Side-chain changes in a nanobody against a bacterial heavy-metal-associated domain

The target is a bacterial heavy-metal-associated domain-containing protein: MKKLIFLSLFFSILNAYEYTLEVPKMHCPLCTAIVRKALLKIDGVTKVNVSLDTKNAIIKSDKELNESMINQALFDTGYQGILK

The starting nanobody, numbered sequentially along its chain, is: EVQLVESGGGLVQPGGSLRLSCAASGRTSDILSMAWYRQAPGKGRELVAGINLAGDTKYADSVKGRFTISRDNAKNTLYLQMNSLRPEDTAVYYCAAFALDFLGDGPDDFELKDYWGQGTLVTVSS

Co-folded model of the target and the binder:
Amino acid sequence: MKKLIFLSLFFSILNAYEYTLEVPKMHCPLCTAIVRKALLKIDGVTKVNVSLDTKNAIIKSDKELNESMINQALFDTGYQGILK
Amino acid sequence: EVQLVESGGGLVQPGGSLRLSCAASGRTSDILSMAWYRQAPGKGRELVAGINLAGDTKYADSVKGRFTISRDNAKNTLYLQMNSLRPEDTAVYYCAAFALDFLGDGPDDFELKDYWGQGTLVTVSS
Repeated sequence: MKKLIFLSLFFSILNAYEYTLEVPKMHCPLCTAIVRKALLKIDGVTKVNVSLDTKNAIIKSDKELNESMINQALFDTGYQGILK
Repeated sequence: EVQLVESGGGLVQPGGSLRLSCAASGRTSDILSMAWYRQAPGKGRELVAGINLAGDTKYADSVKGRFTISRDNAKNTLYLQMNSLRPEDTAVYYCAAFALDFLGDGPDDFELKDYWGQGTLVTVSS
């Protein structure tokens, strides 16, 4: 019984939150790499995919995020993101 | 590699002013943002003010309206104007730079890395 409960909790933790972030001022491949690496430094973020075509970053995280946390992480880059 | 050297610290009376400077050298074109941190005796290091390439600034609540961060990109120098100084502003002030650290030739072969100066002491006392 306890092993099944632990396995269920692990599956719940692995159900990652997903966010789509608009970063409209990205305009070059280096810009996208900088944004991706900055977002990966946020505690809980496990994967970031950034598209120059759409100006969007797709963020997968183990933890709930908010716009303040995201823009605090992006401060050093000079970019700002808008959660969709 | 980025090197940072702070100057301008000293002893000042409450209500006085100081201007801190931080000269950056090395691969300064890789710098994305710079900041001032401070550490009072027996306390952790805390952010005082930051500035990024876009010119956005941020300040600790305790210094808003009294301190001003600025940067001269042509001289690669960061400034902190400190007005209306209080005894609780007594600390070692550190310059920090947050920069690209290229690790190889690949298009994504870099990390974001921080560099620190050795600090300058500010003492606010009667």

Every structure and every effect on binding here is a computational prediction, and none has been measured.

After F110N/L112F, how well does the binder bind? It is predicted to bind far less well than the starting design. Both positions lie in the binder's CDR3 loop, where Phe110 rests against the target's Leu30, Ala33, Ile34 and Lys37, and Leu112 against its Lys37, Ala38 and Lys41. The variant cannot be placed reliably on the target. A small, polar asparagine seems a poor match for this largely nonpolar surface, but this step alone cannot separate the two changes.

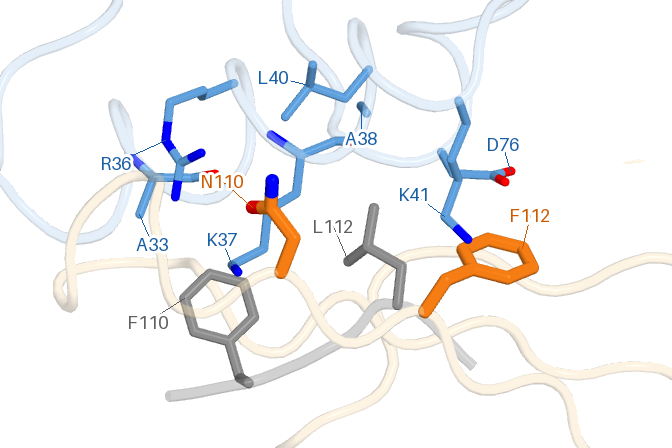
F110N/L112F is overlaid on the earlier pose, with old side chains gray, new ones orange and target residues, including Ala33, Lys37, Ala38 and Lys41, blue. These views use one predicted model apiece and draw its polar contacts as dashes; only those that persist from model to model count as bonds in the text.

Does N52F/F110T give better affinity than the starting design has? No, the predicted affinity is much poorer. The binder's Asn52, in CDR2, lies against the target's Phe75 and hydrogen bonds to its backbone. A phenylalanine side chain cannot make that bond, and threonine at 110 offers much less nonpolar surface than the ring it replaces. No dependable complex emerges, and either change could be responsible.

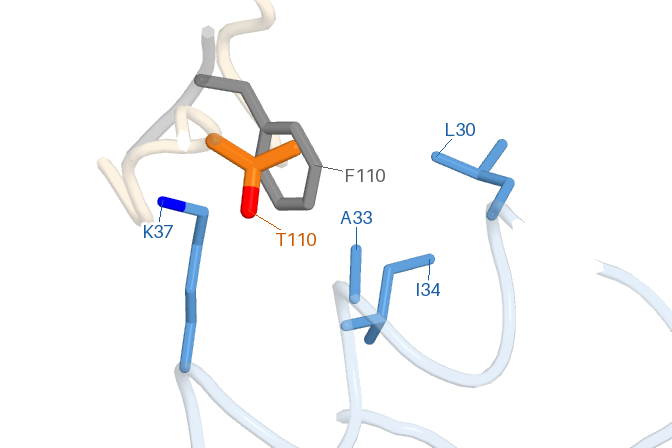
F110T is shown on the earlier pose beside the target's Leu30, Ala33, Ile34 and Lys37.

Would S33D leave the binder holding the target any differently? Yes, it is expected to bind more weakly. Ser33, in the binder's CDR1, touches the target's Asp76 and hydrogen bonds to it. The variant's placement is uncertain, but the change would replace a hydrogen bond donor with a negative charge next to another negative charge, so repulsion is a likely cause.

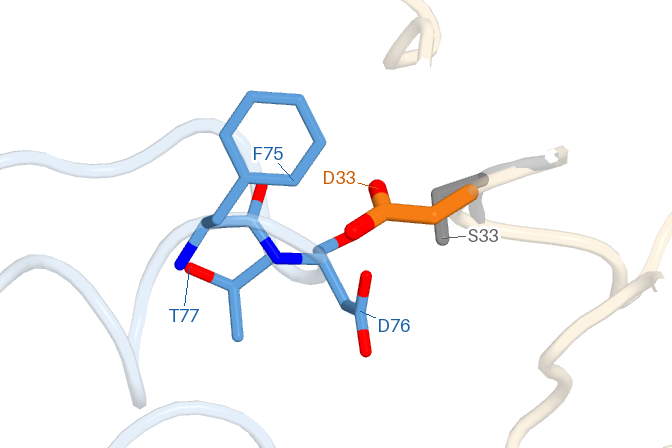
S33D is overlaid on the earlier pose near the target's Phe75, Asp76 and Thr77.

How well does the binder bind with N52M? Far less well than before, according to the prediction, and with no settled position on the target. Methionine could still offer nonpolar contact to the target's Phe75, but it is longer than asparagine and lacks the amide that bonds to that residue's backbone. This single change suggests that binder position 52 needs a compact hydrogen bonding group, which also fits the result with phenylalanine.

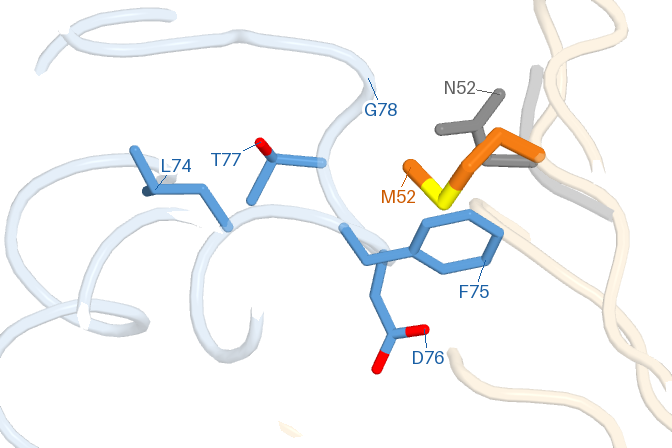
N52M is set on the earlier pose beside the target's stretch from Leu74 to Gly78.

Does L32N/K58R improve on the affinity of the starting design? No, the computed affinity is much poorer. The binder's Leu32, in CDR1, only grazes the target's Ile34 and Asp76, while Lys58, in CDR2, leans on the target's Phe75. Arginine keeps the positive charge, whereas asparagine makes a nonpolar position polar and is the bigger chemical departure. Without a trustworthy model of the variant, the contacts do not settle the cause.

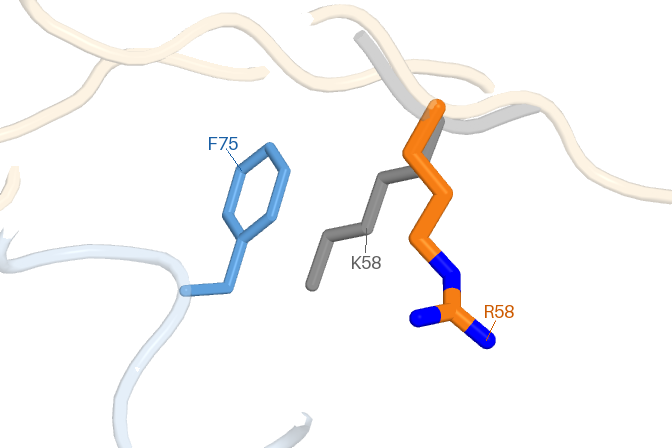
K58R appears on the earlier pose next to the target's Phe75.

Would L112D make any difference to binding? Yes, predicted binding is far weaker, and no clear bound arrangement is found. The binder's Leu112 lies against the target's Lys37, Ala38 and Lys41. An acid might seem a natural partner for two lysines, but each lysine carries its charge at the end of a long hydrocarbon stem. The result suggests that this site favors nonpolar cover for those stems and the alanine.

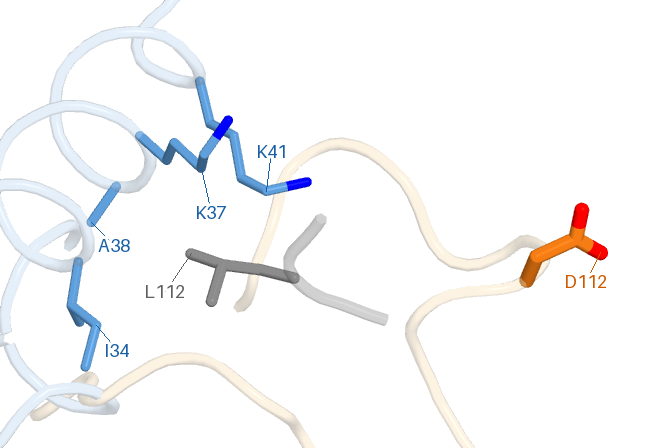
L112D is overlaid on the earlier pose among the target's Ile34, Lys37, Ala38 and Lys41.

After G50W/F110I, how does the binder fare? It is expected to bind much less well. Gly50, in the binder's CDR2, is just within reach of the target's Phe75, and tryptophan may be too large for that space. Isoleucine keeps binder position 110 nonpolar but lacks the broad ring that spans the target's Leu30 to Lys37. The variant's placement is unreliable, so the share due to each change is unknown.

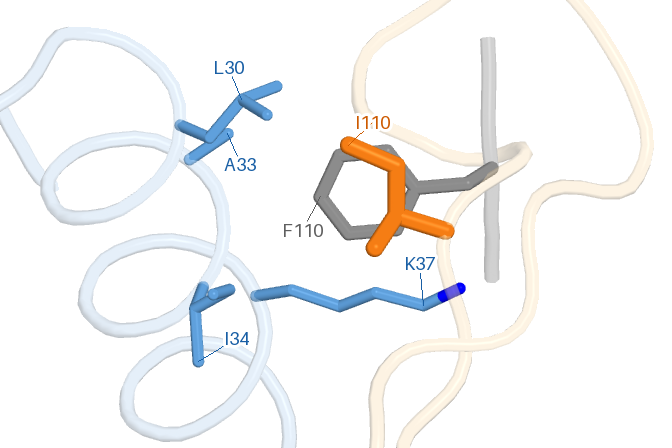
F110I is shown with the target's Leu30, Ala33, Ile34 and Lys37.

Does L32W/D56T give the binder better affinity? No, its modelled affinity is far poorer, with no convincing fit to the target. The binder's Leu32 makes only glancing contact, and its Asp56, in CDR2, merely brushes the target's Phe75 and Gln80. Such light contacts do not explain so large a loss, although a bulky tryptophan might crowd neighboring residues.

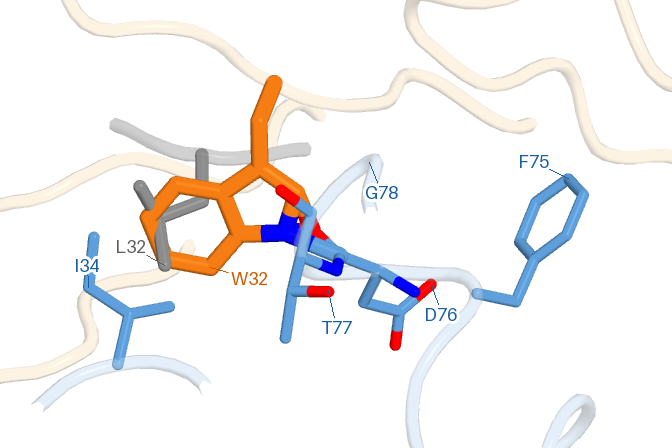
L32W is shown near the target's Ile34, Phe75, Asp76, Thr77 and Gly78.

Would G50V alter how the binder holds the target? Yes, it is predicted to hold far more weakly, so the starting design remains the best design so far. The binder's Gly50 scarcely meets the target's Phe75, and the variant has no well-defined complex to inspect. Since both valine and tryptophan appear in poor variants, glycine may be useful here for the room it leaves.

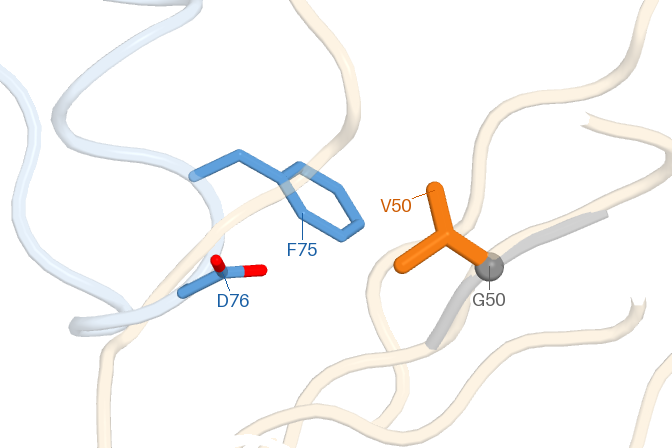
G50V is placed on the earlier pose beside the target's Phe75 and Asp76.

After L53I/K58R, how well does the binder bind? It is predicted to bind better than before, and both changes are carried forward. In CDR2, the binder's Leu53 has no consistent target contact, whereas Ile53 lightly touches the target's Thr77 and Gly78. The binder's Arg58 keeps the contact that lysine makes with the target's Phe75 and adds a salt bridge to its Asp76.

Arginine's flat, charged end suits an aromatic ring beside an acid, which makes the bridge a plausible source of the gain, though isoleucine may contribute. The result also points to L32N as the likelier problem in L32N/K58R.

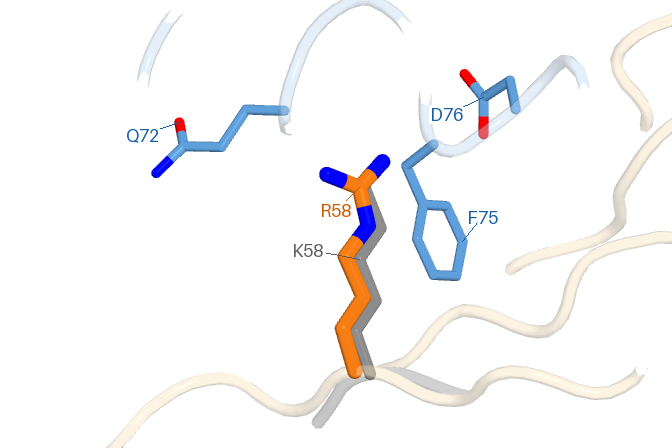
K58R is shown with the target's Gln72, Phe75 and Asp76.

Does I53N give better affinity than the best design so far? No, the expected affinity is much poorer, and the binder no longer has a clear placement. Its Ile53 only skims the target's Thr77 and Gly78, so direct contacts hardly account for the size of the drop. A nonpolar side chain, whether leucine or isoleucine, may help CDR2 keep its shape.

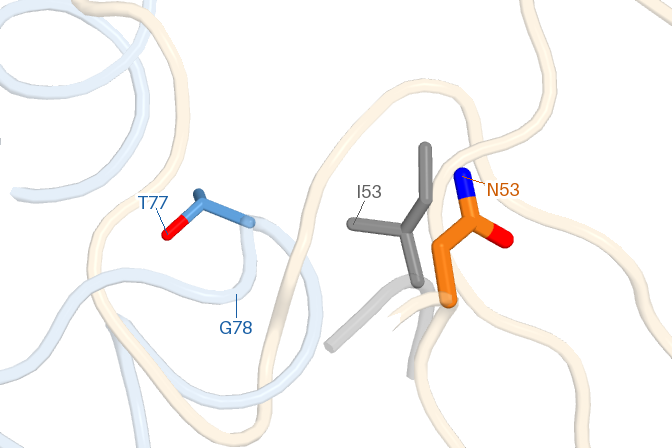
I53N is overlaid on the earlier pose near the target's Thr77 and Gly78.

Would L32F leave binding any different from that of the best design so far? Yes, it is computed to be far weaker. Where the binder's Leu32 grazes the target's Ile34, Asp76 and Thr77, Phe32 presses on Ile34 and Thr77, and the binder shifts. Its Tyr37 gains a hydrogen bond to the target's Asp76, and its Leu47 meets the target's Phe75.

However, the binder's Ser33 trades its original bond and packing with the target's Asp76 for a bond to that residue's backbone, and Asn52 loses its bond to the backbone of the target's Phe75. Extra bulk at position 32 seems to displace contacts worth more than those it adds, which would also fit the tryptophan variant. Leu32 stays.

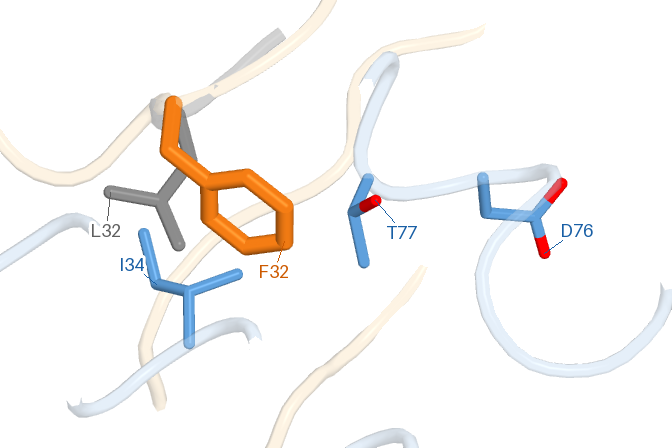
L32F is shown by the target's Ile34, Asp76 and Thr77, with the old binder overlaid on the new pose.

With L112F, how well does the binder bind? Far better than before, by the prediction, and this becomes the best design so far. The binder's Phe112 keeps leucine's contacts with the target's Lys37, Ala38 and Lys41 and also reaches Ile34. Elsewhere, the binder's Ala54 settles against the target's Gly78, its Asp56 hydrogen bonds to the target's Gln80, and its Phe102 meets the target's Leu30.

The larger ring probably covers the helix more fully and seats the whole binder more snugly. Although the background differs, this suggests that F110N causes the loss in the first step.

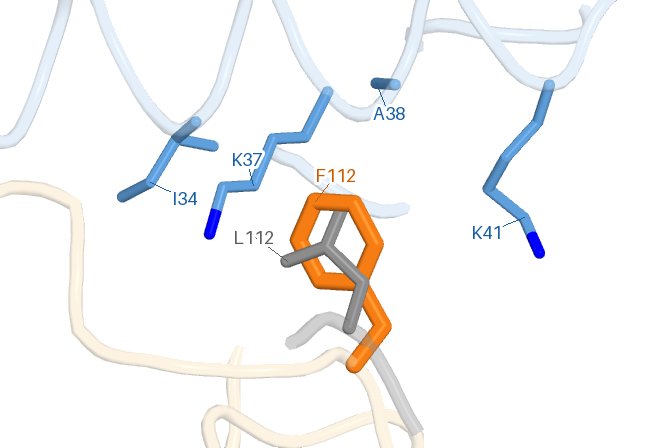
L112F is shown against the target's Ile34, Lys37, Ala38 and Lys41.

Does L100D/F112L raise affinity above that of the best design so far? No, the predicted affinity is far poorer, and the complex is poorly defined. Returning binder position 112 to leucine undoes the previous gain. The binder's Leu100, in CDR3, rests on the target's Ile34, where a charged aspartate would probably be costly to bury, but its separate effect is untested.

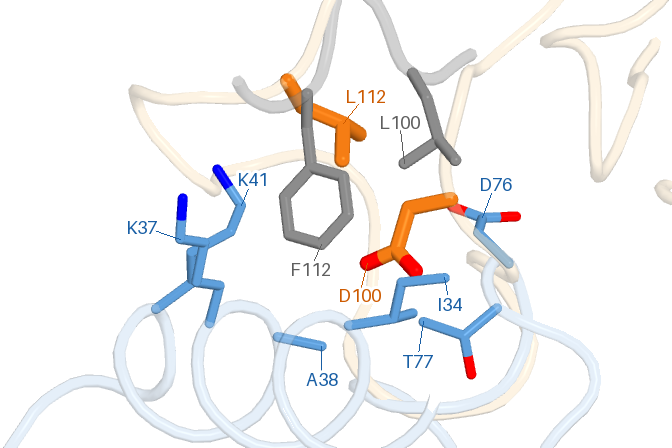
L100D/F112L is overlaid on the earlier pose near the target's Ile34, Lys37, Ala38, Lys41 and Asp76.

After F98V/F110D, how well does the binder hold the target? Much less well, in the model. In CDR3, Val98 still touches the target's Asp76, as Phe98 does. Asp110 keeps the backbone hydrogen bond to the target's Lys37 but loses all the ring's packing against Leu30, Ala33, Ile34 and Lys37.

The binder also loses the links from its Asp56, Arg58 and Pro107 to the target's Gln80, Asp76 and Pro29, respectively. Uncovering the nonpolar patch is the likeliest cause, though F98V may add to it.

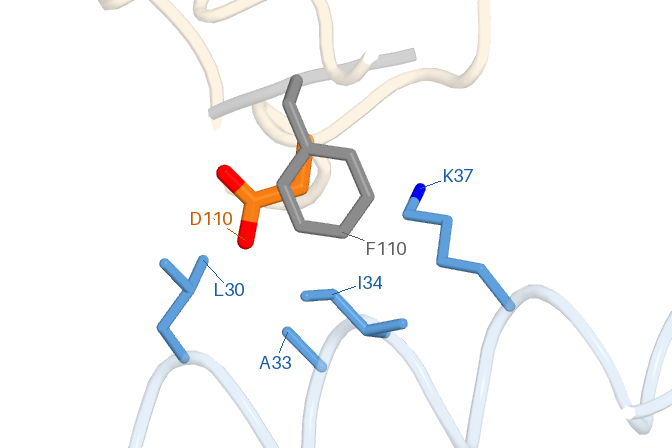
F110D is shown facing the target's Leu30, Ala33, Ile34 and Lys37.

Would F110V make the binder bind any differently from the best design so far? Yes, it is predicted to bind far more weakly. Val110 keeps contact with the target's Leu30 and Lys37, including the backbone hydrogen bond, but no longer reaches Ala33 or Ile34. The binder's Asp108 loses its backbone bond to the target's Lys37, and a new salt bridge from the binder's Glu111 to that lysine does not compensate. Being nonpolar is apparently not enough at position 110 without the ring's size and shape.

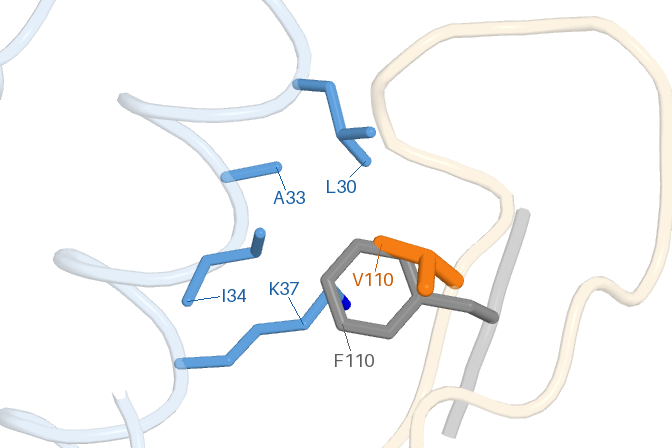
F110V is shown beside the target's Leu30, Ala33, Ile34 and Lys37.

The best design overall carries L53I/K58R/L112F and is predicted to bind far better than the start, with a confidently modelled interface: EVQLVESGGGLVQPGGSLRLSCAASGRTSDILSMAWYRQAPGKGRELVAGINIAGDTRYADSVKGRFTISRDNAKNTLYLQMNSLRPEDTAVYYCAAFALDFLGDGPDDFEFKDYWGQGTLVTVSS

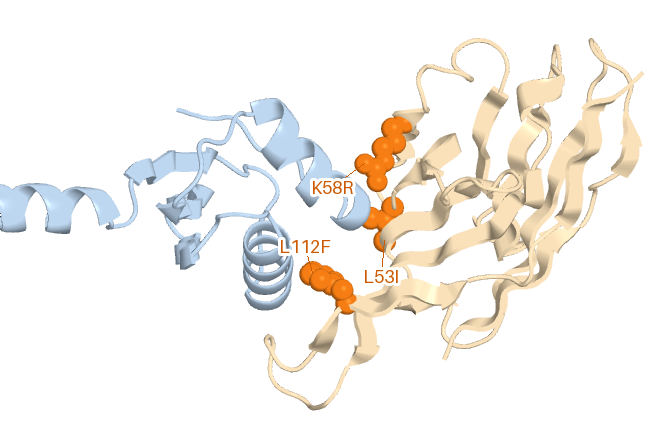
The final complex has the target in pale blue, the binder in pale orange and the side chains of L53I/K58R/L112F as orange spheres.

The predictions favor a binder that covers the target's helix from Pro29 to Lys41 with large nonpolar side chains from CDR3. Phenylalanine does best among the residues tried at binder positions 110 and 112, supported by Leu100, Phe102 and Pro107, while the binder's Asp108 pairs with the target's Arg36.

Around the target's Phe75 and Asp76, they favor well-placed polar groups on the binder: a small hydrogen bond donor at 33, asparagine at 52 and arginine at 58, the last alongside a nonpolar isoleucine at 53. The binder's Phe98 adds packing against the target's Asp76, and its Asp56 bonds to the target's Gln80.

The changes they disfavor in the binder are smaller or polar residues at 110, acids at 33, 112 and probably 100, and loss of the amide at 52. Light contact does not make a position free to vary, so they also favor keeping leucine at 32, glycine at 50 and a nonpolar side chain at 53.